Q: The target is the exodeoxyribonuclease 7 small subunit from Hahellaceae: MKLADFENTLQQLEGLVQKLERGDLSLDESLSVYEQGISLSRHCQQALQTAEQKVTLLSREAIAALQKSGDGKVPTPEEEAGR

The starting antibody Fv, numbered sequentially along each chain, is: VH: DVQLQESGPSLVKPSQTLSLTCSVTGDSFSSRNWSWIRKFPGNRLEYMGFVTKNDEAVYNPSLKSRISITRDTSKNQYYLDLNSVTTEDTATYYCANVGGDYWGQGTLVTVSA VL: DIVLTQSPATLSVTPGNSVSLSCRASQSVPAVLHWYQQKSHESPRLLIKYAKRLASGIPSRFSGSGSGTDFTLSINSVETEDFGMYFCQQDLIIPYTFGGGTKLEIK

Here is the predicted structure of the unmutated complex.
């Protein structure tokens, strides 16, 4: 899931939560909205886990770059993003 | 059975405030969320915003600086105020519940000098 | 803003035939998409809610399908009272939006 897709999914989840909180739903409609919310929440959790793994990898690369440079300032992480 | 009726002026001058009232008869006014929707010439519909049963108003961002939606549960009425109107605000204005089950008949408001 | 694109803009049909109307969303709206009918000089009438749930009092010749971005309203055996405008609408993400409509007319 790309970052833009994550933001869109979070926006959808926020919309579903607002519908549940505001009411005007039948019981069947509320259950359907809730089920969709659970599905979107799981997708968000998976995307966050993937992003967390990527950040861990980029942090290891940044530390390695600092160790090779000896004593310089922290390199910008954009050169590491190619992974 | 729930019935909605829009009322207000049919002609408003540019730069004035358009003010409409929706009167709701039947039941459940205080427990429902209520909206304003308008239809422009050319059959384009725009969702303007709504007021919740907790008096929270939610507006279309394109209108946020000009729009106010409020309610009075003692009268079973809710209101639209649209400030600083132009001829582009000429439309048929509808009140409806947020779920879309009940609609008023609509009222044509013309903005003209 | 979520743009809902309806096609075709106009659909000519002989009563008794079946038709399908398309609504495509610019981004996913799961199943939070509704269909309205509006006849000349009348208010909109809710037909289908949440993509496929028939609204109260609506004849079973109307049905809805789809999810995500692609949605369809189907009318089996069109009757003369069915002619008019049809709009899809999403109320998931502010601002809530309508499609541009499909005019169903007699051929």
């Amino acid at each position: 899931m790309k970052l833009a897709d994550f933001e869109n999914t979070l926006q959808q989840l926020e919309g579903l939560v607002q519908k549940l909180e505001r009411g005007d739903l039948s019981l069947d409609e509320s259950l359907s909205v809730y089920e969709q919310g659970i599905s979107l929440s799981r997708h968000c959790q998976q995307a966050l886990q993937t992003a967390e793994q990527k950040v861990t990898l980029l942090s290891r690369e940044a530390i390695a770059a600092l160790q090779k440079s000896g004593d310089g300032k922290v390199p910008t992480p954009e050169e590491e993003a190619g992974r | 059975d729930v019935q909605l009726q829009e009322s207000g002026p049919s002609l408003v001058k540019p730069s004035q405030t358009l003010s409409l009232t929706c009167s709701v008869t039947g039941d459940s006014f205080s427990s429902r969320n209520w909206s304003w929707i308008r239809k422009f010439p050319g059959n384009r519909l725009e969702y303007m915003g709504f007021v919740t049963k907790n008096d929270e108003a939610v507006y279309n961002p394109s209108l946020k600086s000009r729009i106010s939606i409020t309610r009075d549960t003692s009268k079973n009425q809710y209101y639209l105020d649209l400030n600083s109107v132009t001829t582009e605000d000429t439309a048929t204005y509808y009140c409806a519940n947020v779920g879309g089950d009940y609609w008023g008949q609509g009222t044509l408001v013309t903005v003209s000098a | 803003d979520i743009v809902l694109t309806q096609s075709p803009a106009t659909l000519s049909v002989t009563p008794g035939n079946s038709v399908s109307l398309s609504c495509r969303a610019s981004q996913s709206v799961p199943a939070v998409l509704h269909w309205y009918q509006q006849k000349s000089h009348e208010s909109p009438r809710l037909l289908i809610k949440y993509a496929k749930r028939l609204a109260s009092g609506i004849p079973s010749r109307f049905s809805g399908s789809g999810s995500g971005t692609d949605f369809t309203l189907s009318i089996n055996s069109v009757e003369t009272e069915d002619f008019g405008m049809y709009f899809c609408q999403q109320d998931l993400i502010i601002p809530y939006t309508f499609g541009g409509g499909t005019k169903l007319e007699i051929k």

A: Every structure and effect described here is computed rather than measured.

Q: Is the design with light Q27H and Y50R predicted to strengthen or weaken binding?

A: To weaken it greatly. Light Q27 only grazes target N8 and Q11, while light Y50 in CDR-L2 rests against target K19, L25 and E29. The variant has no reliable pose. Arginine near K19 may be repelled, though neither substitution is tested alone.

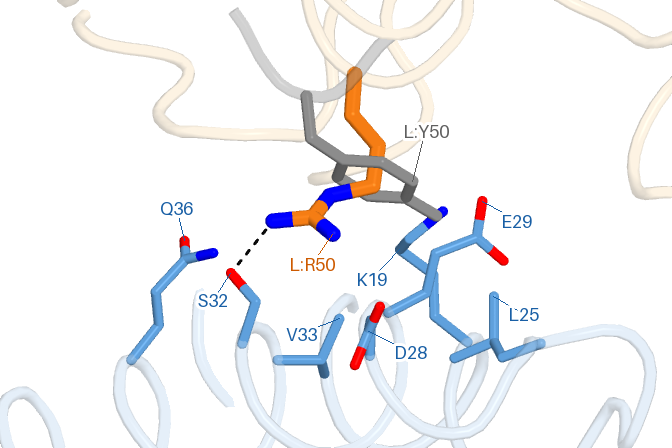
Light Y50R near target K19, L25 and E29, with the old side chain gray, the new one orange and target residues blue. Dashes in these pictures mark polar contacts in a single prediction; the text counts only contacts that most of the models share.

Q: Do light D91A and Y96N make a better binder?

A: No, a far worse one by prediction. In CDR-L3, D91 forms a salt bridge with target K19, and Y96 hydrogen-bonds to target R22. Alanine cannot pair with a charge and asparagine may fall short, which could explain the uncertain placement.

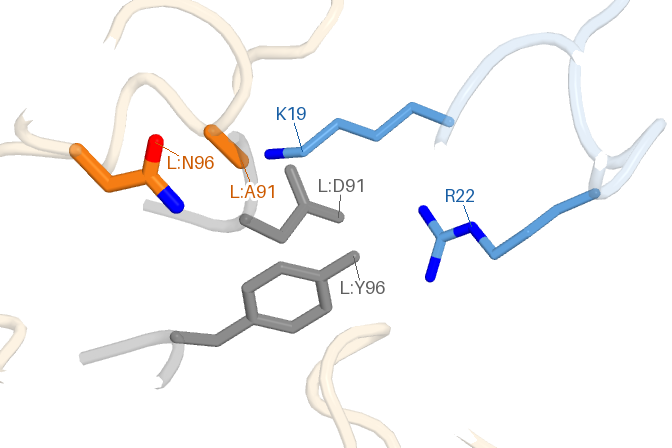
Light D91A and Y96N with target K19 and R22.

Q: Do heavy N33L and V58F strengthen the hold on the target?

A: No, predicted binding gets much weaker. Heavy N33 in CDR-H1 hydrogen-bonds to target D24, which leucine's side chain cannot do, while heavy V58 has no lasting contact. No dependable arrangement emerges, perhaps because that bond is missing.

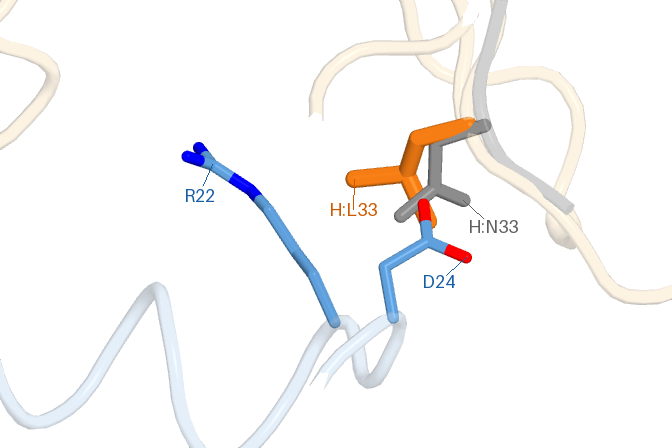
Heavy N33L overlaid on the baseline pose, with target R22 and D24.

Q: Consider heavy S31L and light V32I. Do they raise, lower or preserve predicted binding?

A: They roughly preserve it, and the baseline stays. Heavy position 31 makes no consistent contact either way. In CDR-L1, the larger I32 keeps valine's contact with target K19 and adds target L16. Losses may offset this: heavy N33 lets go of target D24, and light Y50 of target L25.

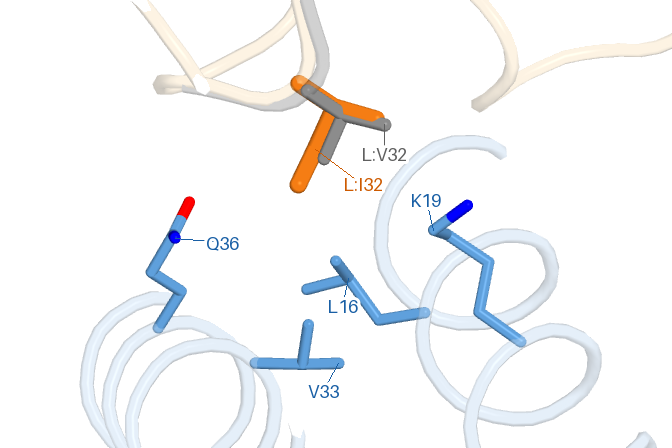
Light V32I with target L16, K19, V33 and Q36.

Q: Should I expect light Y50L and Y96F to leave binding intact or change it?

A: Expect a change for the better; both enter the baseline. Light L50 gives up target K19 and L25, keeps E29 and reaches V33, a plausible hydrophobic match. Light F96 lacks the hydroxyl that bonded to target R22 and now only brushes it. Elsewhere, heavy V98 meets target D24 and light P30 meets target L40, while light A31 loses its backbone bond to target Q36. The gain belongs to the pair.

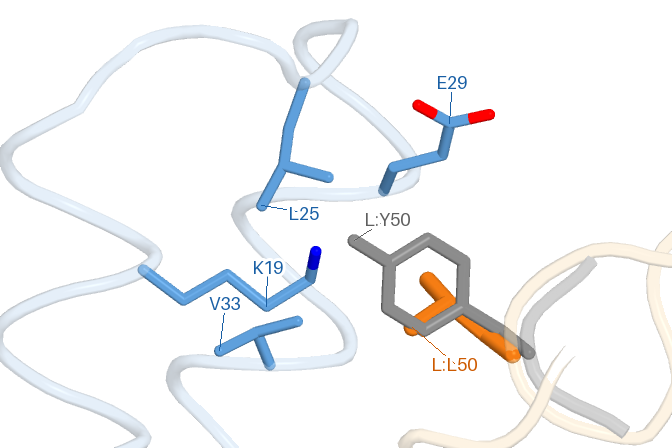
Light Y50L with target K19, L25, E29 and V33.

Q: True or false: heavy N33R and light S28R strengthen binding.

A: False; predicted binding drops sharply. Heavy N33 now hydrogen-bonds to both target D24 and the backbone of target R22, while light S28 skims target Q12. The variant finds no convincing pose. Arginine could complement D24, but may be too long for asparagine's niche.

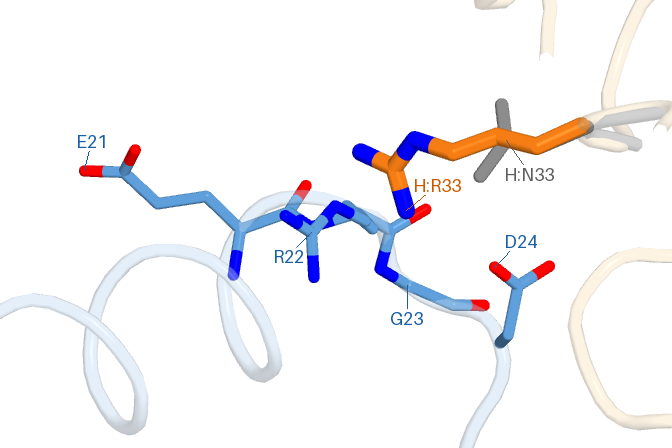
Heavy N33R overlaid on the baseline pose, with target E21, R22, G23 and D24.

Q: Are light K49R and L50V predicted to strengthen or weaken binding?

A: To weaken it greatly. Light K49, a framework residue, forms a salt bridge with target E29, and light L50 lies against target E29 and V33. Charge and hydrophobicity are conserved, yet placement becomes unreliable, suggesting that length or shape matters.

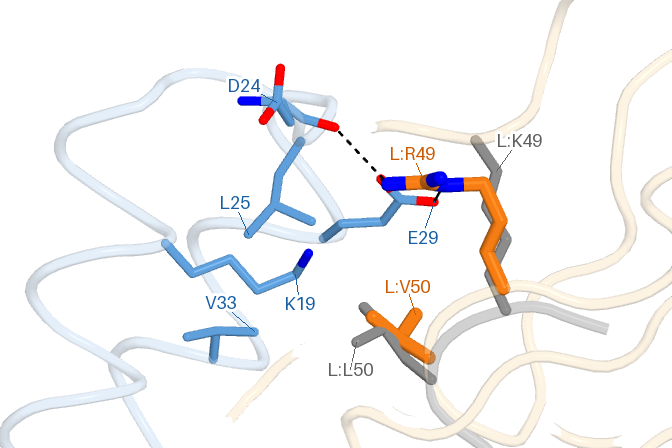
Light K49R and L50V near target K19, E29 and V33.

Q: Do light L50P and D91E make a better binder?

A: No, a much worse one in the prediction, without a settled pose. Proline may distort the loop that carries light L50 to target E29 and V33. Glutamate keeps light D91's charge, but its extra carbon could misalign the bridge to target K19.

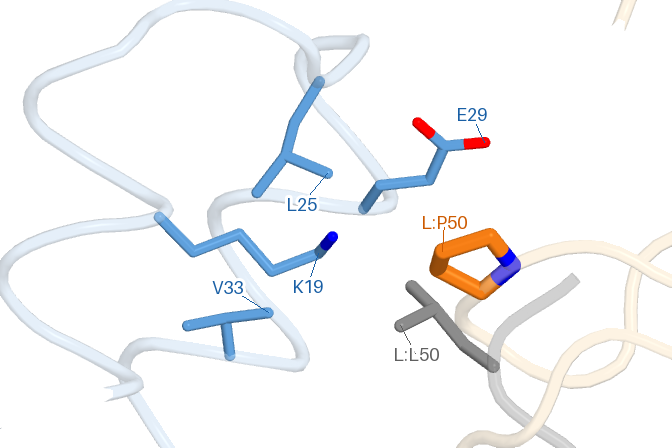
Light L50P with target K19, L25, E29 and V33.

Q: Do light K49D and F96Y strengthen the hold?

A: No, modelled binding gets far weaker, with no trustworthy pose. Tyrosine at light 96 is tolerated beside target R22 in the starting design. Suspicion therefore falls on light D49, which replaces the salt bridge to target E29 with a like charge.

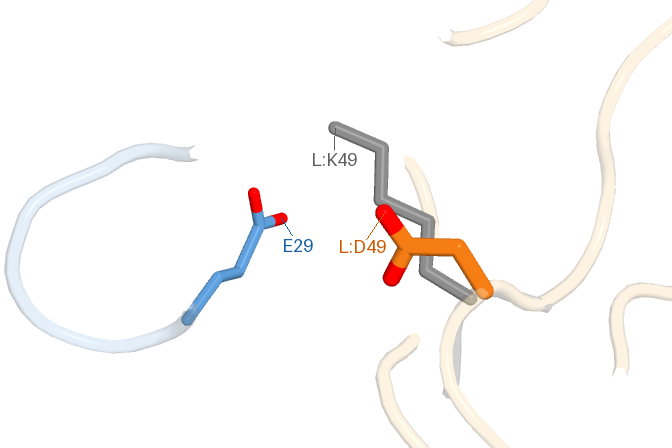
Light K49D overlaid on the baseline pose, with target E29.

Q: Consider light S28R and P30F. Do they raise, lower or preserve predicted binding?

A: They lower it steeply. Light S28 has little contact with target Q12, while light P30 sits against target Q12 and L40. Two bulky replacements may crowd CDR-L1 against the helices, but the pose is too uncertain to tell.

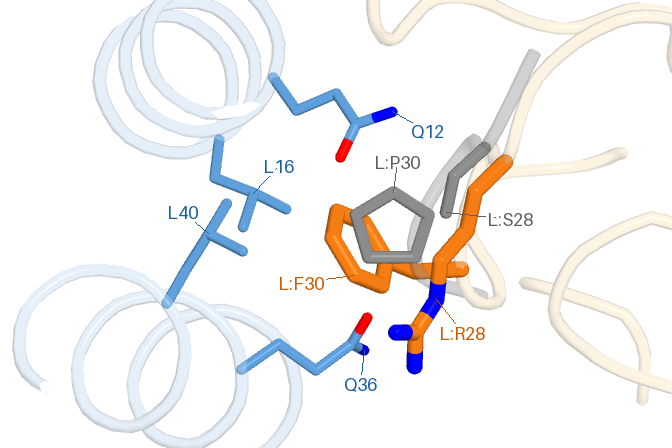
Light S28R and P30F with target Q12, L16, Q36 and L40.

Q: Should I expect heavy N33Q and light F96N to leave binding intact or change it?

A: Expect a large change for the worse, with no clear placement. Glutamine keeps heavy N33's amide but may overshoot target R22 and D24. Light N96 removes a ring that hardly touches target R22 but might support the antibody's own structure.

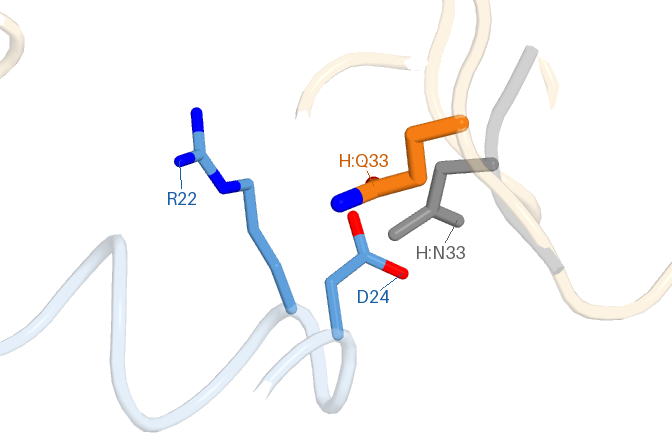
Heavy N33Q with target R22 and D24.

Q: True or false: heavy V98L and light R53M strengthen binding.

A: True, predicted binding improves, and both join the baseline. In CDR-H3, valine touches target D24, whereas the longer leucine leans on target R22. Light M53 lies along target D28 and E29 as arginine does, so this acidic patch apparently needs no positive charge from that position. Light A31 regains its backbone bond to target Q36, and heavy N33 loses its packing against target D24. Neither substitution can be credited alone.

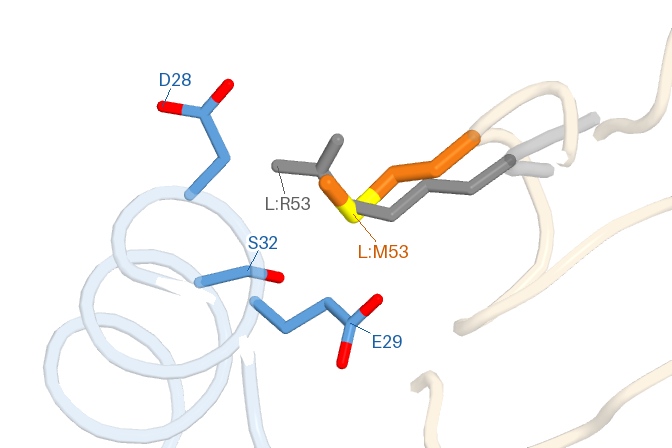
Light R53M with target D28, E29 and S32.

Q: Are light P30L and A31R predicted to strengthen or weaken binding?

A: To strengthen it, and both are carried forward. In this baseline, light P30 contacts only target Q12; leucine also reaches the hydrophobic target L16 and L40. Light R31 keeps the backbone bond to target Q36 and adds packing against it. Together they probably cover the helical face more fully.

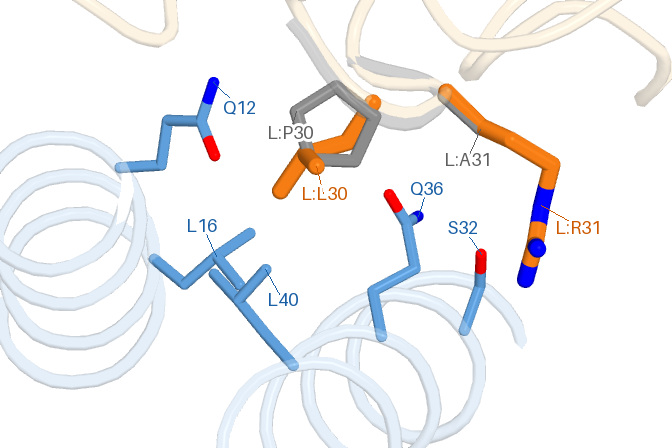
Light P30L and A31R with target Q12, L16, S32, Q36 and L40.

Q: Do light L50F and D91F make a better binder?

A: No, prediction gives a far worse one that lacks a credible pose. Light F91 cannot form the salt bridge to target K19. Light F50 might fit target E29 and V33 less well than leucine, though the starting tyrosine shows that a ring can be accommodated.

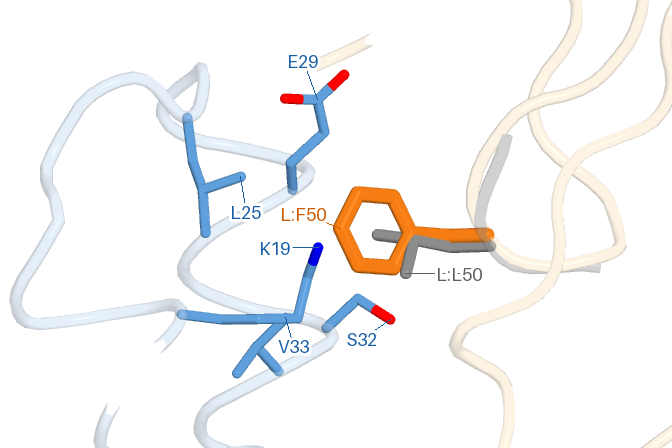
Light L50F overlaid on the baseline pose, with target K19, L25, E29, S32 and V33.

Q: Do light R31A and M53R strengthen the hold?

A: No, predicted binding gets weaker. Light A31 keeps the backbone bond to target Q36 but loses the packing. Light R53 only skims target D28, E29 and S32, where methionine nestles against the first two. Heavy L98 gains contact with target D24, evidently too little to compensate.

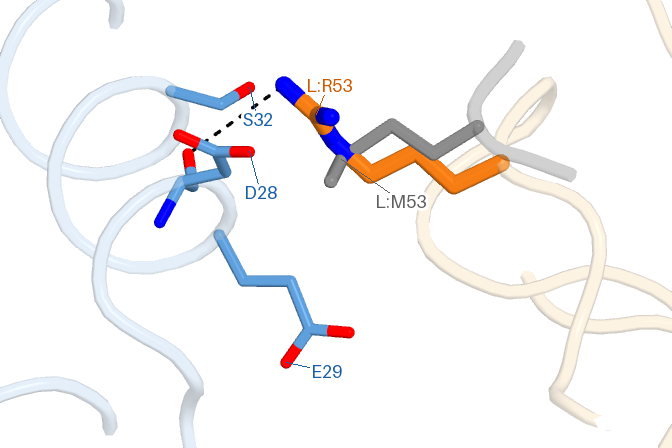
Light M53R with target D28, E29 and S32.

Q: Which design is best overall?

A: The one with heavy V98L and light P30L, A31R, Y50L, R53M and Y96F. Its predicted binding is far better than the start's, with moderate confidence in the interface: VH: DVQLQESGPSLVKPSQTLSLTCSVTGDSFSSRNWSWIRKFPGNRLEYMGFVTKNDEAVYNPSLKSRISITRDTSKNQYYLDLNSVTTEDTATYYCANLGGDYWGQGTLVTVSA VL: DIVLTQSPATLSVTPGNSVSLSCRASQSVLRVLHWYQQKSHESPRLLIKLAKMLASGIPSRFSGSGSGTDFTLSINSVETEDFGMYFCQQDLIIPFTFGGGTKLEIK

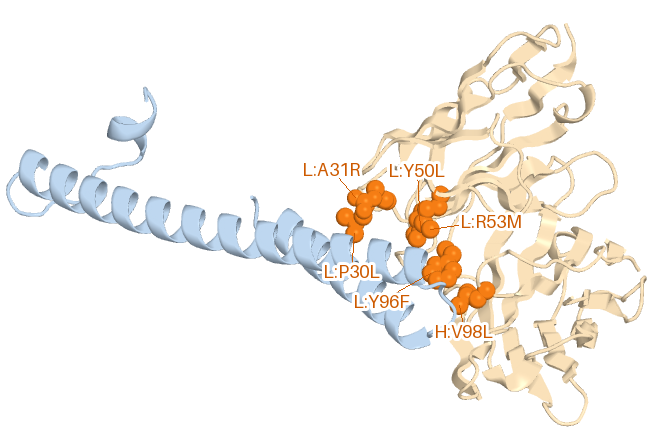
The final complex, with the target pale blue, the binder pale orange and substituted side chains as orange spheres.

Q: What does this target want from a binder?

A: The predictions favor two salt bridges, light D91 to target K19 and light K49 to target E29, surrounded by close packing. Leucine at light 30 and 92 covers target Q12 and L16, while light L50 and M53 flank target E29. Light R31 lies along target Q36, and light S28, V32 and I93 meet target Q12, K19 and Q11 respectively. Target R22 takes backbone hydrogen bonds from heavy N33 and K53, with heavy F50 and L98 packed against it.

They disfavor replacing heavy N33 or either salt-bridging residue, even conservatively, as well as arginine at light 28, phenylalanine at light 30, asparagine at light 96, and arginine, valine, proline or phenylalanine at light 50. Because substitutions come in pairs, each preference remains an inference.